# Reading a nanobody interface on a uracil-DNA glycosylase-like protein

The starting design is a nanobody that sits against a helix and a neighboring strand of its target, a uracil-DNA glycosylase-like domain-containing protein from Alphaproteobacteria.

Target sequence: MIVQGFDPIADSDARILILGSMPGIASLEANQYYGHPRNAFWRIMGDVYGAGLKRPYAERTTILKEQGVAVWDVLKLCHREGSLDSNIKDEVPNDFERFFAHHPHIQRVVLNGGKASSSFERYVAPVFQELVVRSAPSTSPAYAAIRYEAKCERWRDALTAV

Starting nanobody: EVQLVESGGGLVKPGGSLRLSCAASGFTLRDNKMFWFRQAPGKEREFVSAIDTDGSTDYADSVKGRFTISRDNAKNSLYLQMNSLRAEDTAVYYCVTRIDENGRLKFYWGQGTLVTVSS

A model of the two together, with the target as the first chain:
Amino acid sequence: MIVQGFDPIADSDARILILGSMPGIASLEANQYYGHPRNAFWRIMGDVYGAGLKRPYAERTTILKEQGVAVWDVLKLCHREGSLDSNIKDEVPNDFERFFAHHPHIQRVVLNGGKASSSFERYVAPVFQELVVRSAPSTSPAYAAIRYEAKCERWRDALTAV
Amino acid sequence: EVQLVESGGGLVKPGGSLRLSCAASGFTLRDNKMFWFRQAPGKEREFVSAIDTDGSTDYADSVKGRFTISRDNAKNSLYLQMNSLRAEDTAVYYCVTRIDENGRLKFYWGQGTLVTVSS
Repeated sequence: MIVQGFDPIADSDARILILGSMPGIASLEANQYYGHPRNAFWRIMGDVYGAGLKRPYAERTTILKEQGVAVWDVLKLCHREGSLDSNIKDEVPNDFERFFAHHPHIQRVVLNGGKASSSFERYVAPVFQELVVRSAPSTSPAYAAIRYEAKCERWRDALTAV
Repeated sequence: EVQLVESGGGLVKPGGSLRLSCAASGFTLRDNKMFWFRQAPGKEREFVSAIDTDGSTDYADSVKGRFTISRDNAKNSLYLQMNSLRAEDTAVYYCVTRIDENGRLKFYWGQGTLVTVSS
């Protein structure tokens, strides 16, 4: 089965880009970034920016754009057999050269978890050496190694620390 | 200061082999993820291979089974064994490290070494 990622949430004046690797099944079914009800992403965006789950999705994305925050994934397409098959053969990255040309004020990239980091290193890092790149703990409900409060503090630091 | 110096490039015929070396200084190679990237004439830089701190390795599909990344932590050196070389492997090869400074990732690049695969 071919999986296609979402268009970015971004205004041209964005300063921060948050990257995942590819939408999960719950996100694809909801047609929304980080759509799984237990994914911590939107809870964190609520605590950092006021773009939380008490608001409709369209309001959440509007608040992020107003704060200069863009959201995207590294991969545009991949081939995935079954819901649990991680053996990806045909991954295609998004066109970051074109994206950064249209969003020239991005100075910071925050990587959501280990798969986003490895994909970024393969496809994006070779092109853009002048960006501040920060890692953040995965927001996936499967990542339970640290409690929410610590996870949120790591995210706040990744989004704001100089 | 972080320095990465590549060597071992040269001219080789298709089907041949070369071994690239990278001498690292200013950091401990064992503690940092190491990469090889390459750039063919007129093309963008592309990932070739990586070796992580735990020794796990990763390869681009185009080189899998032909190239082997390795390191010697005592010599603070990274290697790329390139076998069954093809014309499309012609490129400048770069040694790269990722240094994690409290969640801030910084990438350092060597100057590169040229590999030409030509009959």

All structures and effects described here come from computation, not from laboratory measurement. Residues are numbered sequentially along each chain, without an antibody numbering scheme.

On the helix, target Glu121 forms salt bridges with the binder's Lys33 (CDR1) and Arg98 (CDR3), while binder Phe35 and Phe107 rest against it. Target Arg122 meets binder Phe47, Asp58 and Tyr59, and target Pro126 lies against the binder's framework residues Phe37 and Trp109. CDR3 residues 103 to 105 run alongside the target strand from Val132 to Ser135.

## The strand edge and the helix beside it

What does L105F, a larger hydrophobic residue in CDR3, do? The candidate ranks lower than the start. Binder Leu105 touches target Val133 and shares a backbone hydrogen bond with it. With phenylalanine, the complex cannot be modelled reliably, so a poor fit for the rigid ring is only an inference.

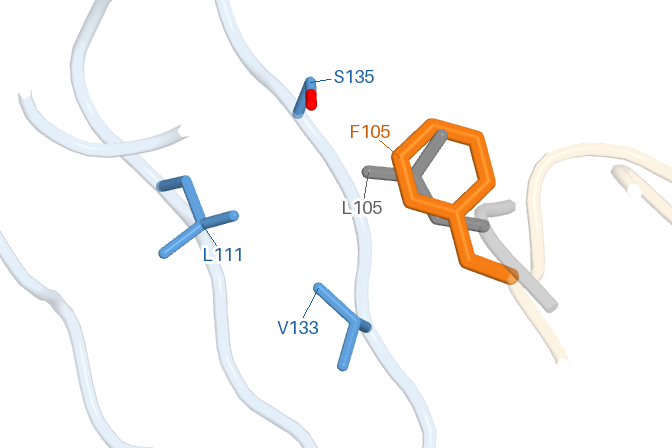
L105F near target Leu111, Val133 and Ser135, with the old side chain gray, the new one orange and target residues blue. Each close-up shows one of several predicted models, with close polar atoms joined by dashes; only those that persist from model to model count as bonds in the text.

How does K33R, exchanging one positive residue for another in CDR1, fare? It is predicted to impair binding severely. Binder Lys33 pairs with target Glu121, but no dependable placement emerges with arginine. Since the charge is unchanged, size or shape probably matters too.

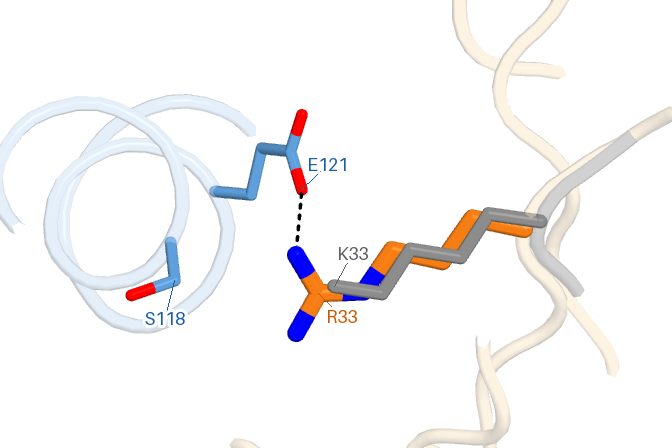
K33R beside target Ser118 and Glu121.

What happens when F35A, D58Q, G103R and L105N alter all three CDRs? This candidate ranks far lower, and its position on the target is uncertain. The swaps remove a ring beside target Glu121, a negative charge facing target Arg122 and a hydrophobic group on target Val133, while adding bulk near target Ser135. Any of these could contribute.

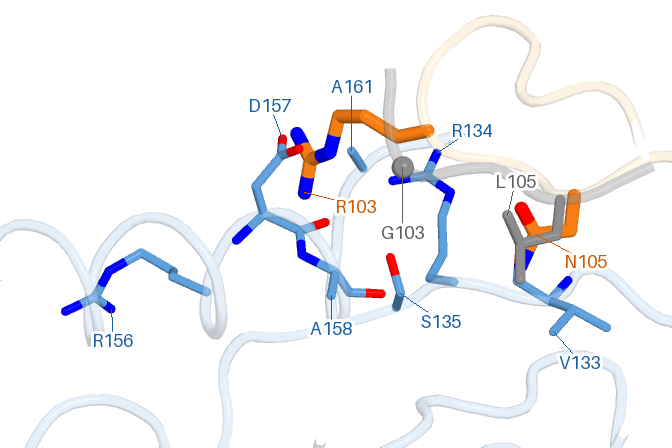
L105N and G103R laid onto the earlier pose, near target Val133, Arg134 and Ser135.

And if the swaps stay within CDR3, as R98L, G103E, R104Y and L105W? Affinity is expected to fall sharply. Leucine cannot reproduce the salt bridge to target Glu121, and all three residues along the target strand change with it. No trustworthy structure is available to show which change matters.

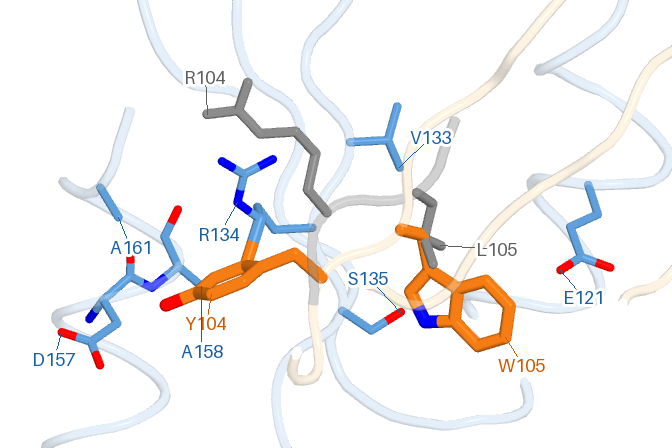
L105W and R104Y with target residues including Val133, Arg134 and Ser135.

What about an aromatic residue in CDR1, through K33Y? It ranks far below the start, with no clear binding arrangement. Tyrosine can donate a hydrogen bond but lacks the charge that pairs lysine with target Glu121. Taken with K33R, this suggests a preference for a slender, positive side chain.

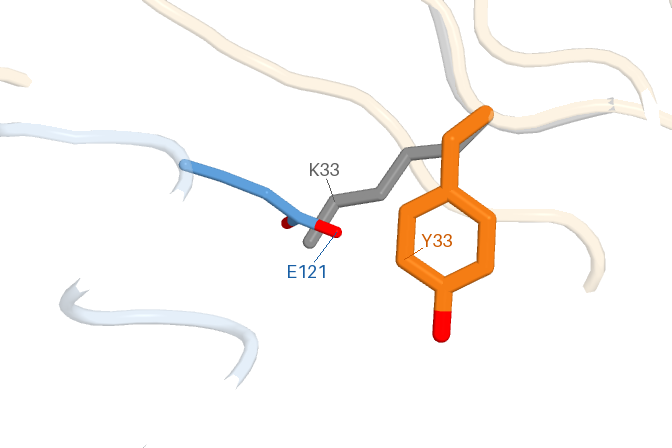
K33Y laid onto the earlier pose beside target Glu121.

How much difference does the single hydroxyl added by F35Y make? The swap is expected to reduce affinity greatly. Binder Phe35, in CDR1, lies against target Glu121, where an extra polar group may be hard to accommodate. The candidate's structure is too uncertain to confirm that.

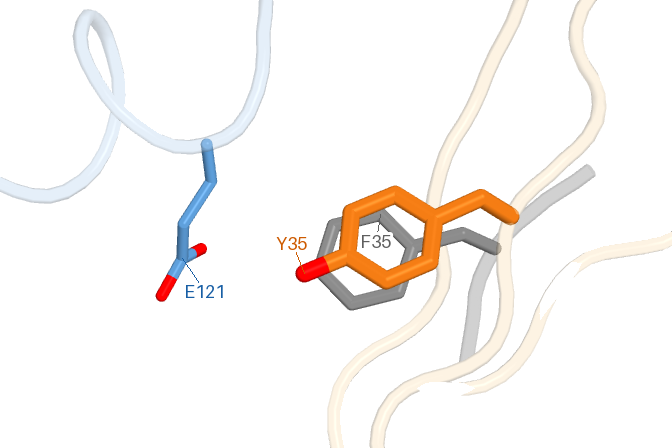
F35Y next to target Glu121.

Where does the combination of D58W, G103D, L105Q and F107M land? It ranks much lower, leaving the start as the best design so far. The candidate gives up the acidic partner of target Arg122, the leucine on target Val133 and the ring against target Glu121 and Ala125. Its own contacts are unresolved, and no single swap can be blamed.

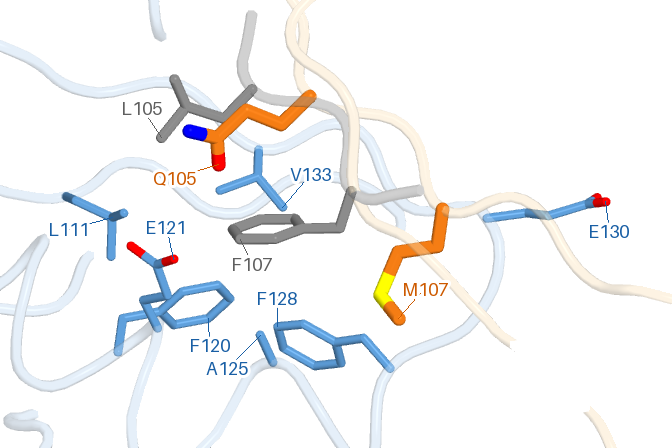
L105Q and F107M near target Phe120, Glu121, Ala125 and Val133.

## CDR3 across the helix and strand

What follows from R98K, which keeps a positive charge in CDR3? It is predicted to improve binding substantially, and this candidate becomes the best design so far. Binder Lys98 retains the salt bridge to target Glu121 without arginine's packing, and the nanobody shifts. Binder Lys33 now presses against that glutamate, binder Arg45 reaches target Pro126, and binder Arg104 hydrogen-bonds to the backbone of target Glu130.

The shift also separates binder Glu44 from the like-charged target Glu97. In exchange, binder Leu105 loses its backbone bond to target Val133, and binder Phe107 leaves target Glu121. The benefit may therefore come from the overall repositioning.

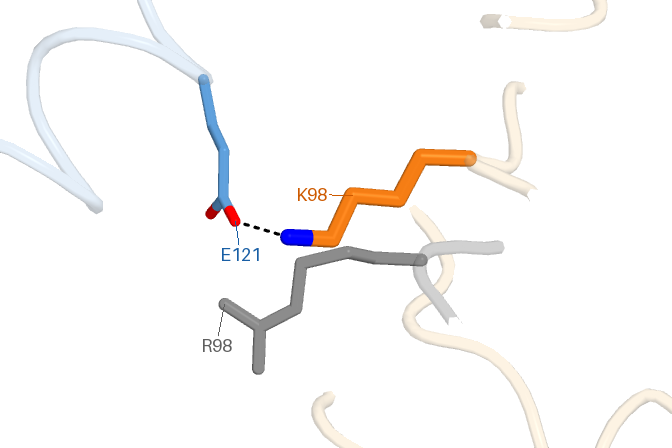
R98K beside target Glu121.

With Lys98 carried forward, what does K98N do? The candidate ranks far lower and cannot be placed with confidence. Asparagine is short and neutral, so losing the salt bridge to target Glu121 is a likely cause.

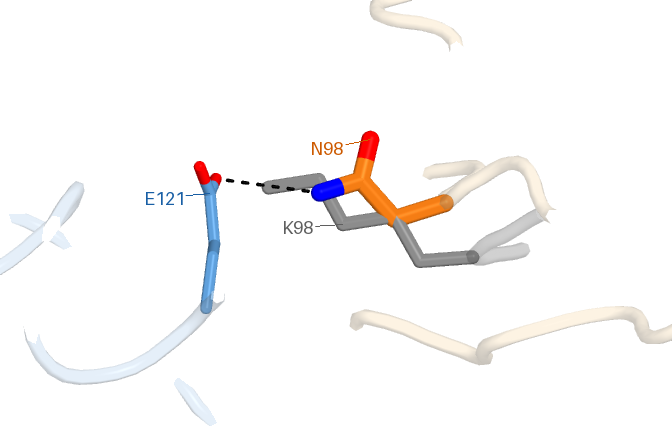
K98N beside target Glu121.

How does the Lys98 design respond to F107I, a branched chain in place of a CDR3 ring? Predicted binding weakens markedly. Binder Phe107 touches target Ala125 and Phe128, whereas isoleucine keeps only the latter contact and adds a backbone hydrogen bond with target Gln129. Elsewhere, binder Arg45 leaves target Pro126, and binder Arg104 loses its bond to target Glu130 and its contact with target Leu131. The ring may help seat the wider interface.

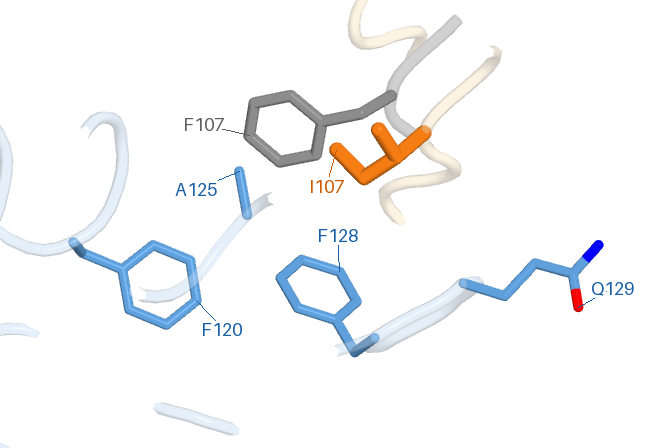
F107I among target Phe120, Ala125, Phe128 and Gln129.

What if the Lys98 design receives L29V, K98R, G103Y and R104L together? The set is expected to enhance affinity, and all four swaps pass into the best design so far. Binder Gly103 had a backbone hydrogen bond to target Arg134; Tyr103 instead bonds backbone to backbone with target Ser135 and leans on target Arg154. Binder Leu104 rests on target Arg134, replacing arginine's contacts with target Glu130 and Leu131. Target arginines offer hydrocarbon stems and flat faces, which can suit such uncharged partners.

The nanobody shifts again. Binder Arg98 both pairs with and lies against target Glu121, while binder Leu105 regains its backbone bond to target Val133 and touches target Ser135. Binder Lys33 and Arg45 lose their added packing, binder Tyr59 loses its bond to target Arg122, and binder Glu44 again nears target Glu97. Position 29 in CDR1 makes no steady contact with either side chain. A closer fit along the strand is a plausible explanation, but no swap is isolated, so this does not show that arginine beats lysine at 98.

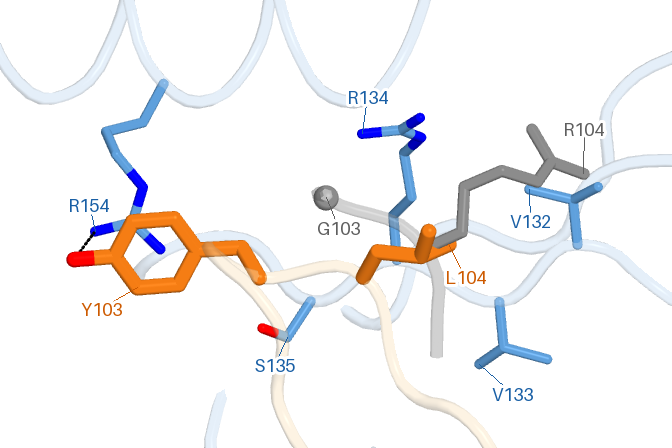
R104L and G103Y, with the old binder laid onto the new pose, near target Arg134, Ser135 and Arg154.

## CDR2 and the other contact loops

Building on that design, what comes of Y59F, R98Q, L105V and F107R? The candidate ranks far lower, with no reliable model of its interface. Binder Tyr59 only grazes target Arg122, so suspicion falls more on the CDR3 swaps. They remove a charge from beside target Glu121, shorten the side chain on target Val133 and introduce a charge where a ring met target Phe120 and Ala125.

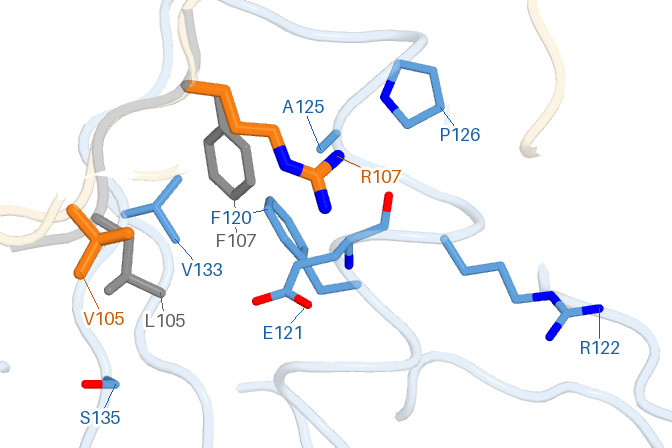
L105V and F107R laid onto the earlier pose, near target Phe120, Ala125 and Val133.

How do F35L, D58N, Y103Q and L104F add up? Together they are predicted to impair binding greatly. Binder Gln103 adds hydrogen bonds to the backbone of target Ser135 and Arg154, binder Phe104 reaches target Val132 as well as Arg134, and binder Lys33 gains packing against target Glu121. However, binder Leu35 scarcely reaches that glutamate, and binder Asn58 merely brushes target Arg122, with the salt bridge gone. The losses on the helix seem to outweigh the added contacts.

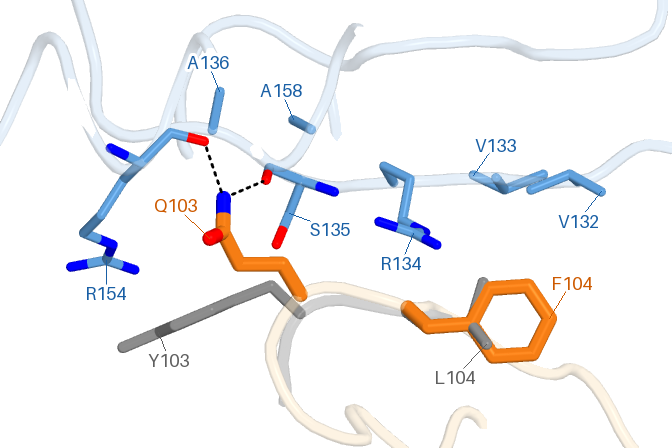
Y103Q and L104F near target Val132, Arg134, Ser135 and Arg154.

## Around target Glu121 and Ala125

What is the effect of removing a CDR3 side chain altogether with R98G? Expected affinity drops steeply, and the binding geometry becomes uncertain. Glycine supplies neither arginine's charge nor its packing against target Glu121, and it may loosen the loop. Like K98N, it points to a need for positive charge here.

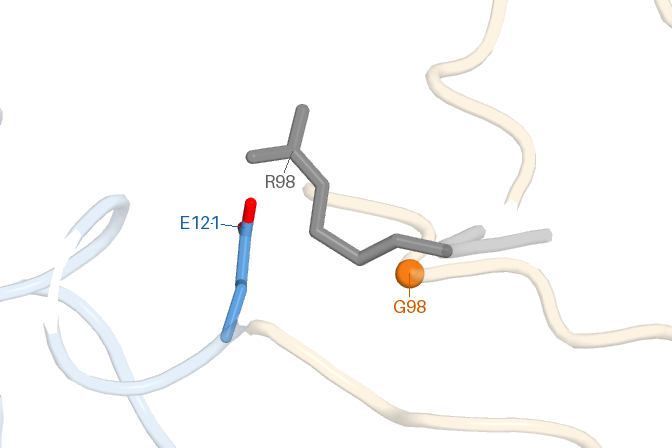
R98G next to target Glu121.

What about F107K, which puts another positive residue near the target's glutamate? It ranks far below the best design so far. Binder Phe107 touches target Glu121, but also the nonpolar target residues Phe120 and Ala125. Lysine probably suits that surface poorly, although its contacts cannot be established.

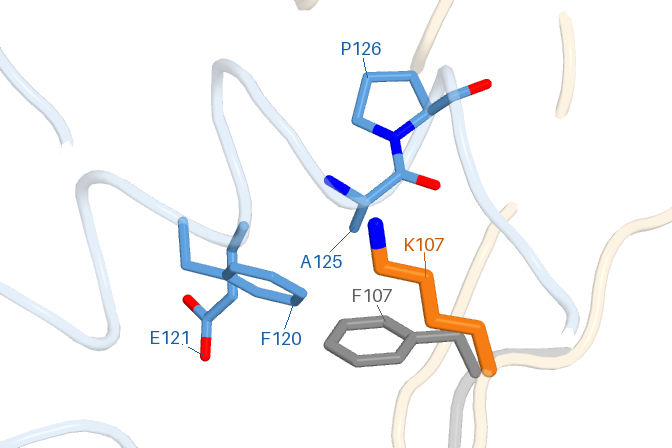
F107K laid onto the earlier pose, among target Phe120, Glu121, Ala125 and Pro126.

How does F35Y behave alongside the remodelled CDR3? Once again, it is expected to reduce affinity sharply. Binder Tyr35 keeps the ring contact with target Glu121 and adds a hydrogen bond to it, and binder Tyr59 regains its bond to target Arg122. Meanwhile, binder Leu105 loses contact with target Ser135, as does binder Phe107 with target Phe120. The hydroxyl may disturb neighboring packing by more than its hydrogen bond repays.

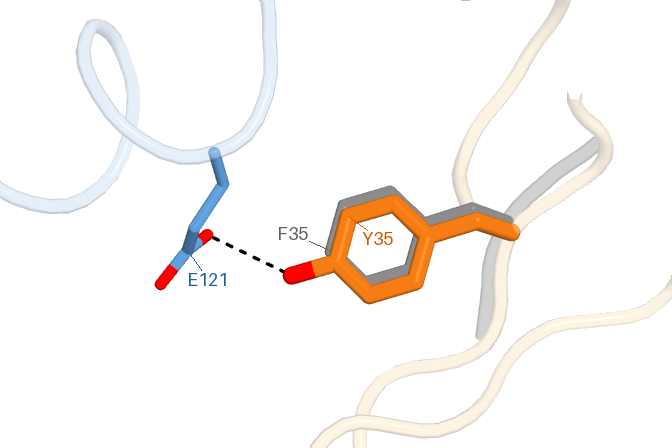
F35Y beside target Glu121.

Where do R98P, Y103R, L105R and F107I take the design? This CDR3 candidate ranks much lower and has no convincing placement. Proline removes a salt bridge to target Glu121 and constrains the backbone. Arginines replace the residues resting on the positive target Arg154 and the nonpolar target Val133, and the ring at binder position 107 disappears. Their separate effects are unknown.

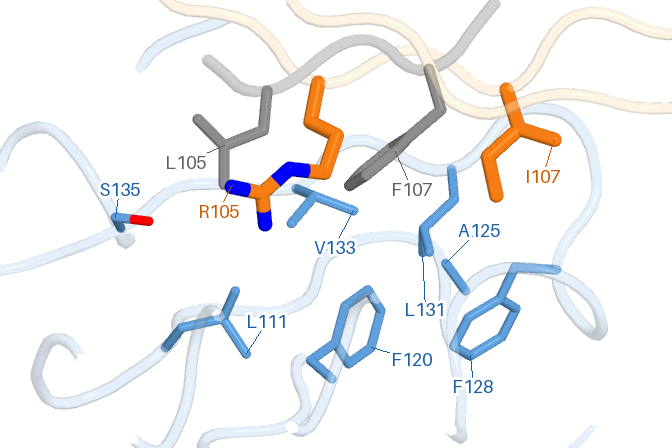
L105R and F107I near target Phe120, Ala125, Phe128 and Val133.

## The whole interface

The best design overall comes from the L29V, K98R, G103Y and R104L candidate. It ranks far above the start and has a confidently predicted interface. Because position 98 returns to arginine, it differs from the start only by L29V, G103Y and R104L.

Final nanobody: EVQLVESGGGLVKPGGSLRLSCAASGFTVRDNKMFWFRQAPGKEREFVSAIDTDGSTDYADSVKGRFTISRDNAKNSLYLQMNSLRAEDTAVYYCVTRIDENYLLKFYWGQGTLVTVSS

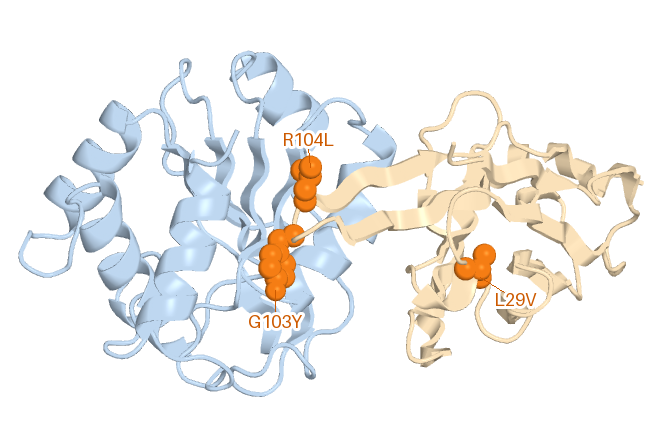
The final complex, with the target pale blue, the binder pale orange and the side chains that differ from the start as orange spheres.

The predictions favor a binder that meets target Glu121 with lysine at 33, lysine or arginine at 98, and phenylalanine at 35. They also favor phenylalanine at 107, over target Phe120 and Ala125, and leucine at 105, against target Val133. Binder Tyr103 and Leu104 appear to suit target Arg154 and Arg134, as binder Asp58 suits target Arg122, though that evidence comes only from combined swaps. The binder's framework aromatics Phe37, Phe47 and Trp109 complete the modelled interface but are untested.

The changes to avoid, by the same predictions, are neutral residues at binder positions 33 and 98, arginine at 33, a hydroxyl on the ring at 35, phenylalanine at 105 and loss of the ring at 107. Extra hydrogen bonds appear to be a poor trade when they cost packing or a salt bridge on the target helix.